# Substitutions in a helical minibinder against FapD

The binder covers a mostly helical patch of FapD, a probable functional amyloid protease from Pseudomonas aeruginosa, where hydrophobic side chains lie among glutamines and charged residues beside a loop. It is an 82-residue minibinder that meets this surface with its first and third helices. All structures and outcomes here come from computational prediction, and none has been measured experimentally.

Target sequence: ATLGFPALPGGGLVYKQVQSIRERRFADLVEQKTDFSCGAAALATILEKAYGAPLDEQAVIQGMLAHADPEIVRTQGFSMLDMKRYVESMGMRARGYRIEAAQLEQLKIPAIVLMEIRGYKHFVVLQRTQGEYVYVGDPALGHKRYALTEFAKGWNGIVFAVIGQGYDRGNPLLTPPEPLTARNRLDRFKPVRDAELMEFGFIQSDFF

Starting binder sequence: NRLSRREFRRRERFLDRFLDSFYDSFSPQGKRDLRRFQRAQRRAFRRQRATMTEADYDRFFNRFMRQFLDLMTRDSARVAAQ

Folding the sequences together gives this model.
Amino acid sequence: ATLGFPALPGGGLVYKQVQSIRERRFADLVEQKTDFSCGAAALATILEKAYGAPLDEQAVIQGMLAHADPEIVRTQGFSMLDMKRYVESMGMRARGYRIEAAQLEQLKIPAIVLMEIRGYKHFVVLQRTQGEYVYVGDPALGHKRYALTEFAKGWNGIVFAVIGQGYDRGNPLLTPPEPLTARNRLDRFKPVRDAELMEFGFIQSDFF
Amino acid sequence: NRLSRREFRRRERFLDRFLDSFYDSFSPQGKRDLRRFQRAQRRAFRRQRATMTEADYDRFFNRFMRQFLDLMTRDSARVAAQ
């Protein structure tokens, strides 16, 4: 169905009455543009929207790759350790925390999680958990809402938090939109091969 | 949807600076390979100057990155074998 019908008198912004479906799907999110970069896109989203950093996905890819193993990036994508090293190179802190699904509602900042959806593992921004629902910003699929029980099936229990000066407590990631019916976008991106789950479950730098 | 001249040049410069930022991490042979790669990518990118859209750039960047990662991997493997 088309949205080309409404010319609203007195609104002044008739030409802005609706965003495109794509703009609404990815509002406030950095969309992933390569097969291997969901972690970079998720991190760019947090750095831009929660911290005001003027970084896009490509700049984050460049920064993360400077400290990453290129063979692993080529075959498995970026890891949480790659994200941590980059964030720390910027003078901020990043940590992975193991938590239970029941504790997600206590998380008051946006974070990054690794989800498995239909056999594909990728990073998404965990925006808000409220009641029985989890709201995520998926770099490939846009804004999504999952039942907590379904989210927990595809999640390894780790949240990756970025902590630093300049956090905007009013950032838009904390008030995600209700998702539109999203197409499954996984067929547009090659699946990231199984990342070594040991790296995601126990980030070695968390013990140093 | 076509990139303006300014937008195209900004992307071209980004790709060059991206590769330059990794130059020192390559072995001596890898440095020669990287410069060859850089010249080839520059030529390929410029061939699209008149027609390149945002989607074309996204596709170019995706291919560019996969080829660059292959280049880094091969250089690392060569050094490890010596």
């Amino acid at each position: 169905a088309t949205l080309g019908f409404p010319a609203l008198p007195g609104g002044g912004l008739v030409y802005k009455q609706v965003q495109s479906i794509r703009e609404r799907r990815f509002a406030d999110l950095v969309e992933q543009k390569t097969d291997f970069s969901c972690g970079a896109a998720a991190l760019a989203t947090i750095l831009e929207k929660a911290y005001g950093a003027p970084l896009d996905e490509q700049a984050v890819i460049q920064g993360m790759l400077a400290h990453a193993d290129p063979e692993i990036v080529r075959t498995q994508g970026f890891s949480m350790l790659d994200m941590k090293r980059y964030v720390e190179s910027m003078g901020m802190r990043a940590r992975g925390y193991r938590i239970e699904a029941a504790q997600l509602e206590q998380l008051k900042i946006p974070a990054i999680v690794l989800m498995e959806i239909r056999g594909y593992k990728h990073f998404v921004v965990l925006q808000r958990t409220q009641g029985e629902y989890v709201y995520v910003g998926d770099p490939a699929l846009g804004h999504k809402r999952y039942a907590l029980t379904e989210f927990a099936k595809g999640w390894n229990g780790i949240v990756f938090a970025v902590i630093g000066q300049g956090y905007d407590r009013g950032n838009p990631l904390l008030t995600p939109p209700e998702p539109l019916t999203a197409r499954n976008r996984l067929d547009r991106f090659k699946p990231v091969r199984d990342a070594e789950l040991m790296e995601f479950g126990f980030i070695q730098s968390d013990f140093f | 949807n076509r990139l303006s001249r300014r937008e195209f040049r900004r992307r071209e410069r980004f790709l060059d600076r991206f590769l330059d930022s990794f130059y020192d991490s390559f072995s001596p042979q890898g440095k020669r390979d990287l410069r060859r790669f850089q010249r080839a990518q520059r030529r390929a990118f410029r061939r699209q100057r008149a027609t390149m859209t945002e989607a074309d750039y996204d596709r170019f960047f995706n291919r560019f990155m996969r080829q660059f990662l292959d280049l880094m991997t091969r250089d690392s493997a060569r050094v490890a074998a010596q």

Each variant alters the binder and is compared with the baseline, the best design up to that point. Substitutions are carried forward only where stated.

1. Met72 to Val alters a helix 3 residue that rests against target Leu65 and Pro70. Our model suggests that this greatly hinders recognition of the target. Valine reaches only Pro70, and binder Phe68 also loses target Leu65. The short, branched side chain probably cannot span the hydrophobic surface that methionine covers.

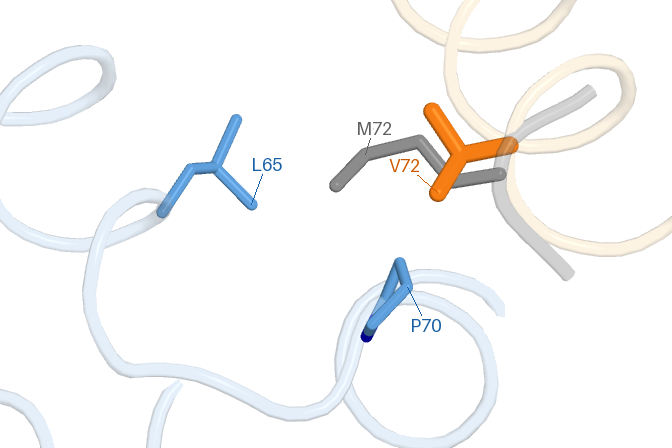
Met72 to Val beside target Leu65 and Pro70, with the old side chain gray, the new one orange and target residues blue. These views use one predicted model apiece and draw its polar contacts as dashes; the text goes by what most predictions agree on, which may be fewer bonds.

2. Asp70 to Ser replaces the helix 3 residue that forms a salt bridge with target Arg74. With serine in the binder, predicted affinity falls. Serine only grazes the arginine, which suggests that the charge pairing contributes to binding.

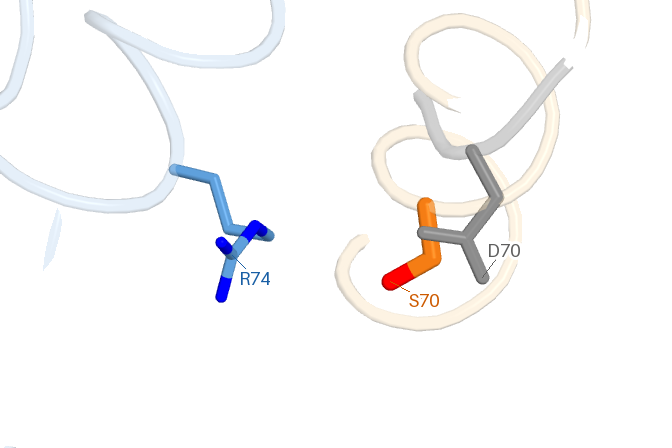
Asp70 to Ser beside target Arg74.

3. Ala50 to Gly changes a loop residue with no lasting target contact. Once it is made, the binder is expected to grip about as tightly as the baseline does. Glycine also stays clear of the target, so the missing methyl group presumably matters little.

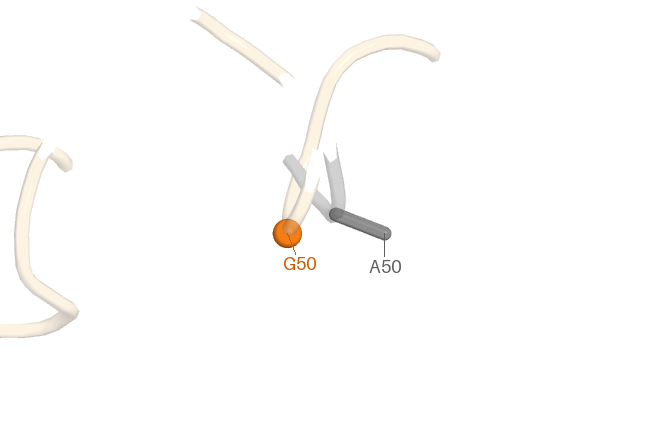
Ala50 to Gly, with the old binder overlaid on the new pose and no target residue near enough to draw.

4. Phe18 to Thr removes a helix 1 ring that lies against target Gln62. The model suggests that recognition suffers severely. No reliable bound arrangement emerges, so new contacts cannot be assigned. Threonine offers less packing surface and suits helices less well, and either property could be responsible.

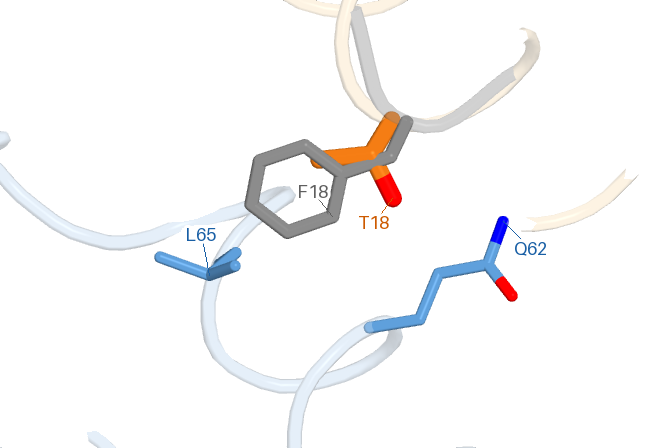
Phe18 to Thr near target Gln62 and Leu65, with the old binder overlaid on the new pose.

5. Gln29 to Glu and Asp58 to Gln are made together. Gln29, in helix 2, has no persistent target contact, while Asp58, in helix 3, packs against target Lys33 and forms a salt bridge with it. With both in place, computed affinity falls sharply. Glu29 remains off the interface, and binder Gln58 touches Lys33 without the bridge. The contacts do not establish which substitution causes so large a loss.

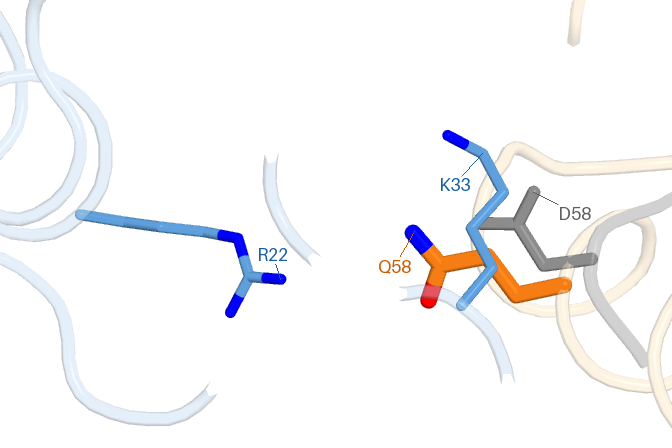
Asp58 to Gln with target Arg22 and Lys33.

6. Phe14 to Tyr accompanies Asp70 to Gln. In the baseline, Phe14 of helix 1 lies against target Gln58, and Asp70 pairs with target Arg74. The resulting binder is predicted to grip far more loosely. Tyr14 keeps the packing and adds hydrogen bonds to target Gln62 and the backbone of target Gln58, while Gln70 touches Arg74 without a salt bridge. The lost charge is a plausible contributor, given variant 2, but the tyrosine's effect cannot be separated.

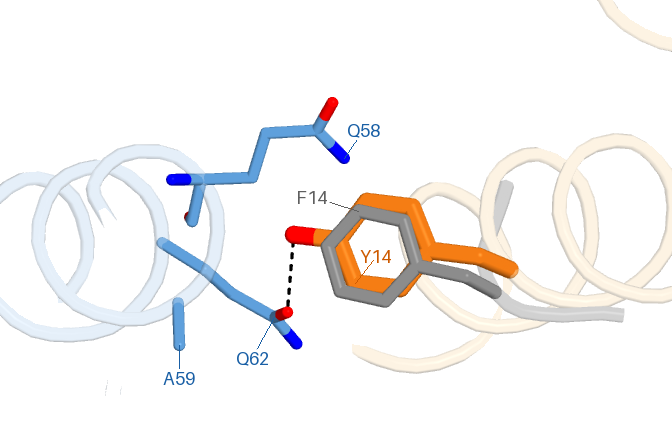
Phe14 to Tyr with target Gln58, Ala59 and Gln62.

7. Leu69 to Ile and Ser76 to Lys both fall in helix 3. Leu69 sits among target Phe36, Leu65, Pro70, Val73 and Arg74, whereas Ser76 has no steady partner. Our model suggests that the pair enhances recognition, and both enter the baseline. Ile69 keeps all those contacts except Val73, and Lys76 forms a salt bridge with target Asp69 while touching Pro70. The added charge pair may explain the gain, although neither substitution is tested alone.

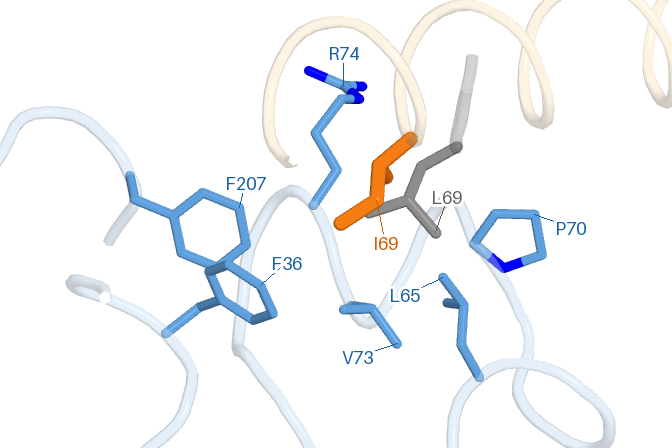
Leu69 to Ile among target Phe36, Leu65, Pro70, Val73 and Arg74.

8. Phe61 to Tyr adds a hydroxyl to a helix 3 ring that contacts target Thr34, Gln58 and Ile61. With this substitution, predicted affinity drops steeply. The tyrosine keeps the first two contacts but exchanges Ile61 for target Lys33, and binder Tyr57 and Met72 each lose a packing contact. The polar hydroxyl probably fits poorly here and shifts the ring away from its hydrophobic partner.

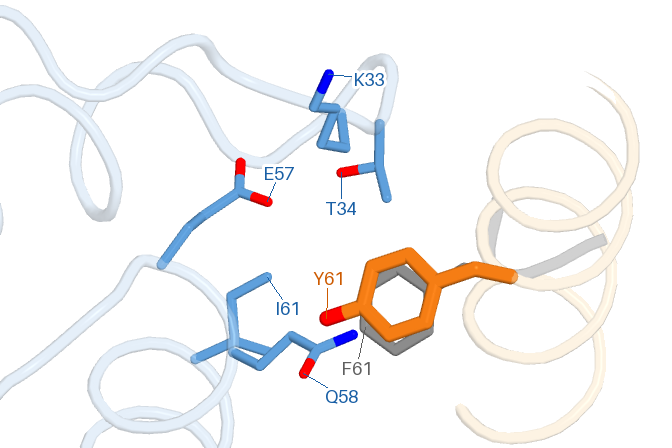
Phe61 to Tyr with target Lys33, Thr34, Glu57, Gln58 and Ile61.

9. Phe18 to Asn replaces a ring that, in the current baseline, touches target Ile61 and Gln62. Once the change is made, the modelled grip is far looser. The binder cannot be placed with confidence. As with threonine, a small polar side chain seems a poor replacement for the large hydrophobic ring.

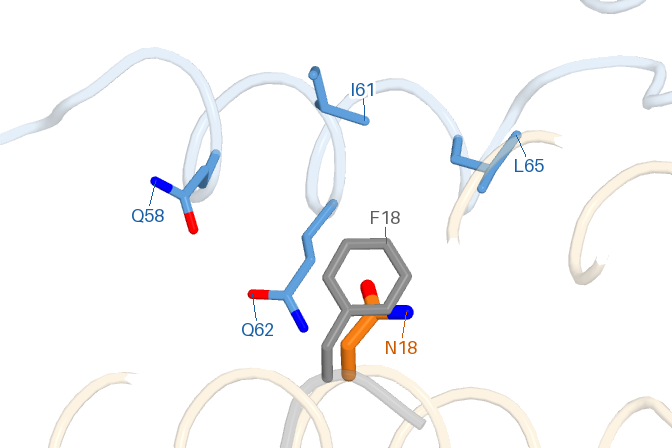
Phe18 to Asn near target Gln58, Ile61, Gln62 and Leu65.

10. Thr73 to Val exchanges a hydroxyl for a methyl group where helix 3 meets target Glu71. The model suggests improved recognition, and the substitution is carried forward. The binder's new valine contacts target Pro70 and Arg74 as well as Glu71. A fully nonpolar side chain of similar shape likely suits the proline ring and the aliphatic portions of its charged neighbours.

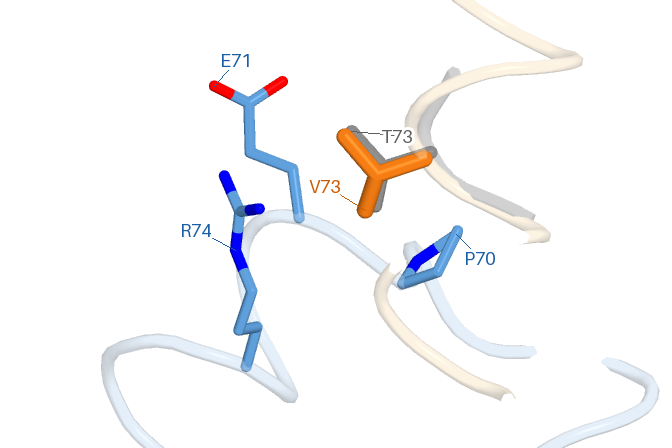
Thr73 to Val with target Pro70, Glu71 and Arg74.

11. Phe14 to Arg puts a positive charge in place of the ring lying on target Gln58. With arginine in the binder, predicted affinity holds. Arg14 retains that contact and forms a salt bridge with target Asp56, while packing elsewhere is both gained and lost. These changes may roughly cancel, and the baseline keeps Phe14.

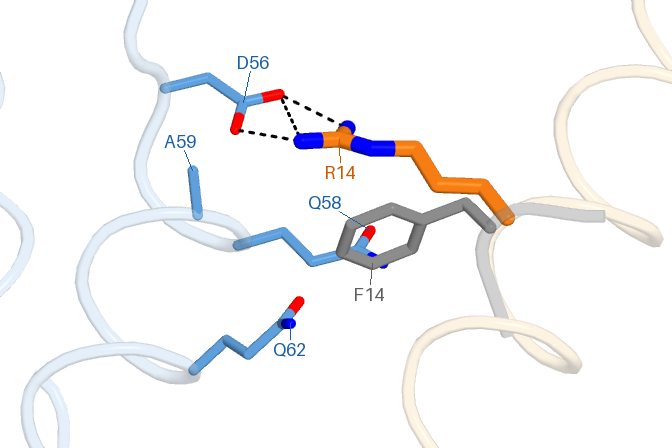
Phe14 to Arg with target Asp56, Gln58, Ala59 and Gln62.

12. Phe18 to Thr is now made in the updated baseline, where the ring rests on target Gln62. The binder is expected to hold the target far more loosely. Threonine still touches Gln62, but binder Phe61 and Met65 both lose target Ile61, and binder Asp58 loses its salt bridge. Phe18 may therefore help to seat helix 3, beyond making its own contact.

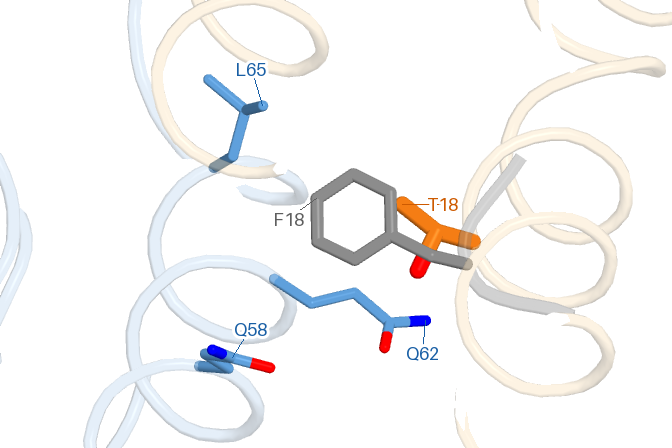
Phe18 to Thr with target Gln58, Gln62 and Leu65.

13. Phe22 to Ser removes a helix 1 ring that covers target Leu65 and Ala66. Our model suggests that this strongly impairs recognition. Serine merely brushes target Gln62, and binder Phe68 and Met72 also lose Leu65. The ring appears to hold together a hydrophobic cluster around that leucine.

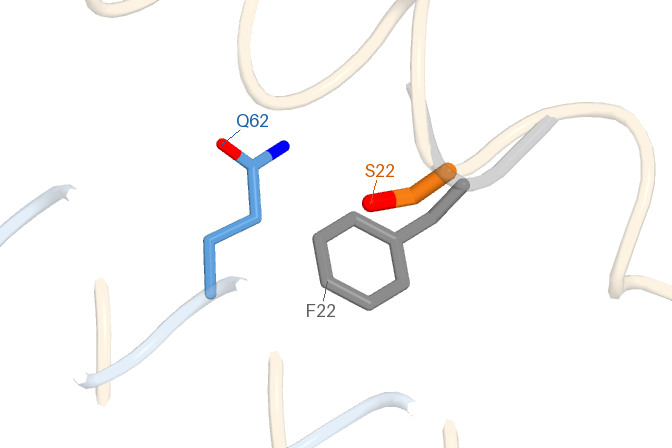
Phe22 to Ser near target Gln62, with the old binder overlaid on the new pose.

14. Asp58 to Thr changes only the binder's salt-bridge partner for target Lys33. When threonine is introduced, computed affinity is about the same. Thr58 packs against the lysine without a bridge, and binder Asn62 gains a hydrogen bond to that lysine's backbone. This charge pair seems dispensable, so its loss alone is unlikely to explain variant 5.

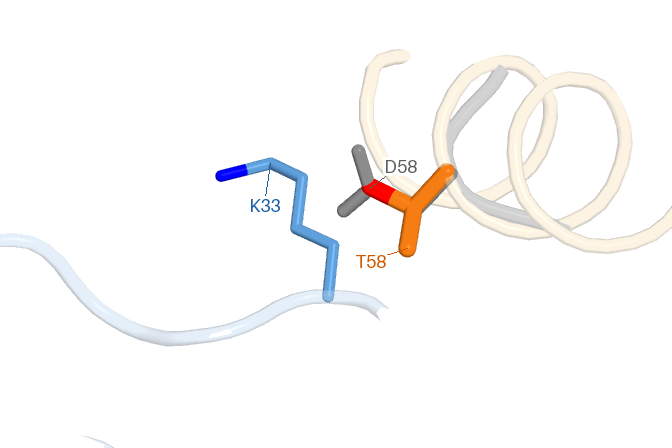
Asp58 to Thr beside target Lys33.

15. Ser21 to His enlarges a helix 1 residue that hydrogen-bonds to target Gln62. Once it is made, the binder is predicted to grip more loosely than the baseline. Histidine leans on Gln62 without making that bond, probably because its bulkier ring cannot reproduce the geometry of the small hydroxyl.

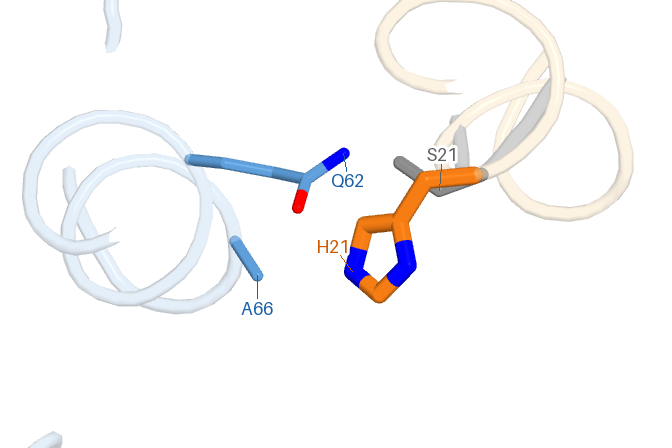
Ser21 to His with target Gln62 and Ala66.

16. Phe14 to Arg and Asp70 to Arg together replace the ring on target Gln58 and the acid paired with target Arg74. The model suggests much poorer recognition and gives no dependable placement of the binder. Because Arg14 alone is tolerated in variant 11, the likelier cause is Arg70, which would set a positive charge against the target's arginine.

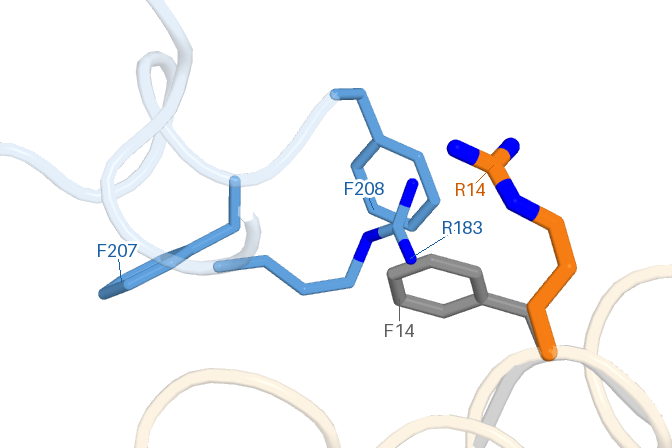
Phe14 to Arg near target Arg183, Phe207 and Phe208, with the old binder overlaid on the new pose.

17. Ile69 to Tyr alters a residue now lying among target Phe36, Pro70 and Arg74. With tyrosine there, predicted affinity falls greatly. The bound arrangement is too uncertain for contacts to explain the result, but the large ring may not fit a space that accepts leucine and isoleucine.

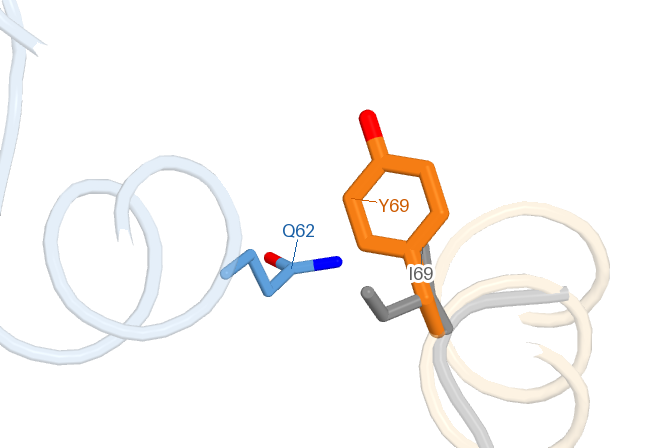
Ile69 to Tyr with target Gln62, the old binder being overlaid on the new pose.

18. Ser25 to Lys lengthens a helix 1 residue that has no stable contact with the target. The binder is expected to grip slightly more tightly, and the substitution joins the baseline. Lys25 packs against target Ala66 and hydrogen-bonds to its backbone. Its reach probably adds a little to the edge of the interface.

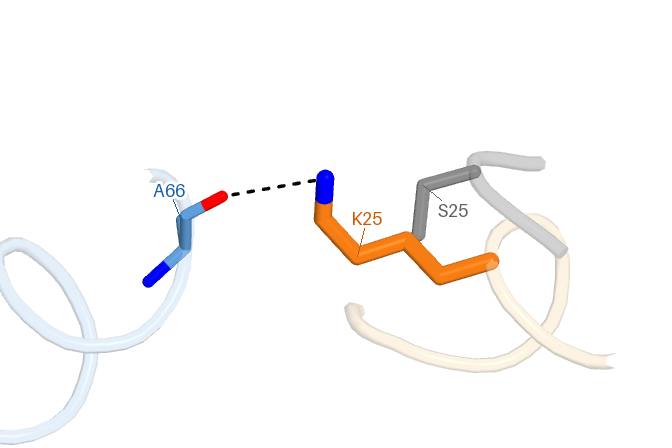
Ser25 to Lys beside target Ala66.

19. Asp58 to Gln is combined with Ile69 to Leu. The aspartate pairs with target Lys33, and the isoleucine touches target Phe36, Pro70 and Arg74. Our model suggests that recognition is essentially unaffected, and neither is kept. Binder Gln58 retains packing without the salt bridge, while Leu69 adds target Leu65 and Val73. Both substitutions may be nearly neutral, or their effects may offset each other.

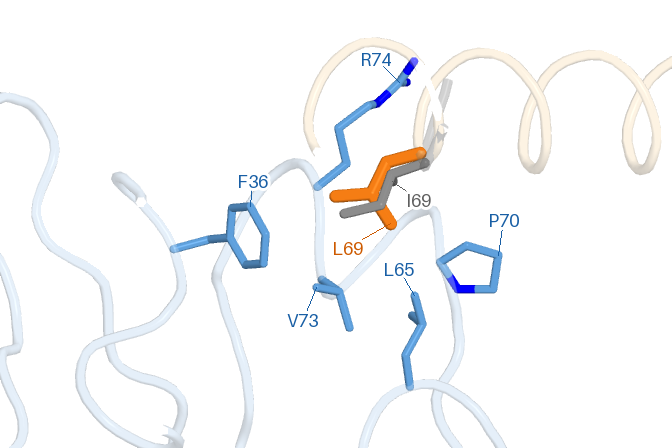
Ile69 to Leu among target Phe36, Leu65, Pro70, Val73 and Arg74.

The best design overall is variant 18, which carries Ser25 to Lys, Leu69 to Ile, Thr73 to Val and Ser76 to Lys. It is predicted to bind far better than the starting design, and its interface is modelled with confidence.

Final binder sequence: NRLSRREFRRRERFLDRFLDSFYDKFSPQGKRDLRRFQRAQRRAFRRQRATMTEADYDRFFNRFMRQFIDLMVRDKARVAAQ

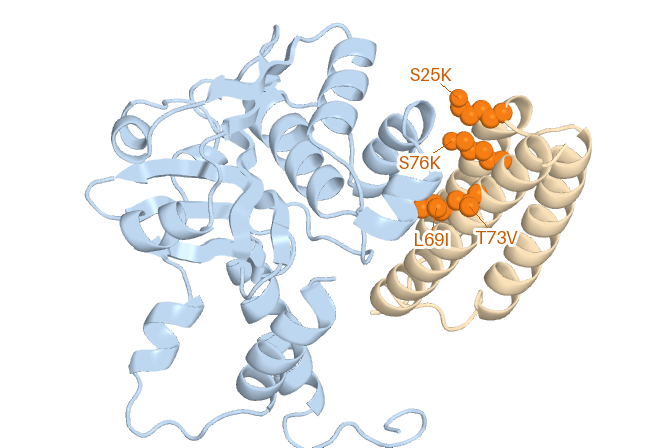
The final complex, with the target pale blue, the binder pale orange and side chains that differ from the start as orange spheres.

The predictions favor a binder that covers target Phe36, Ile61, Leu65 and Pro70 with closely fitted hydrophobic side chains. On the binder, this core calls for phenylalanine at 18, 22 and 61, the reach of methionine at 72, isoleucine or leucine at 69, and valine at 73. Around it, they favor Ser21 for its hydrogen bond to target Gln62, Asp70 opposite target Arg74 and, modestly, Lys25 at the backbone of target Ala66. Lys76 opposite target Asp69 is also favored, though only as part of a double substitution.

Other binder positions allow some latitude: 14 accepts arginine, 50 accepts glycine and 58 accepts threonine. The predictions argue against small polar residues at 18 or 22, valine at 72, tyrosine at 61 or 69, histidine at 21, and removal or reversal of the negative charge at 70.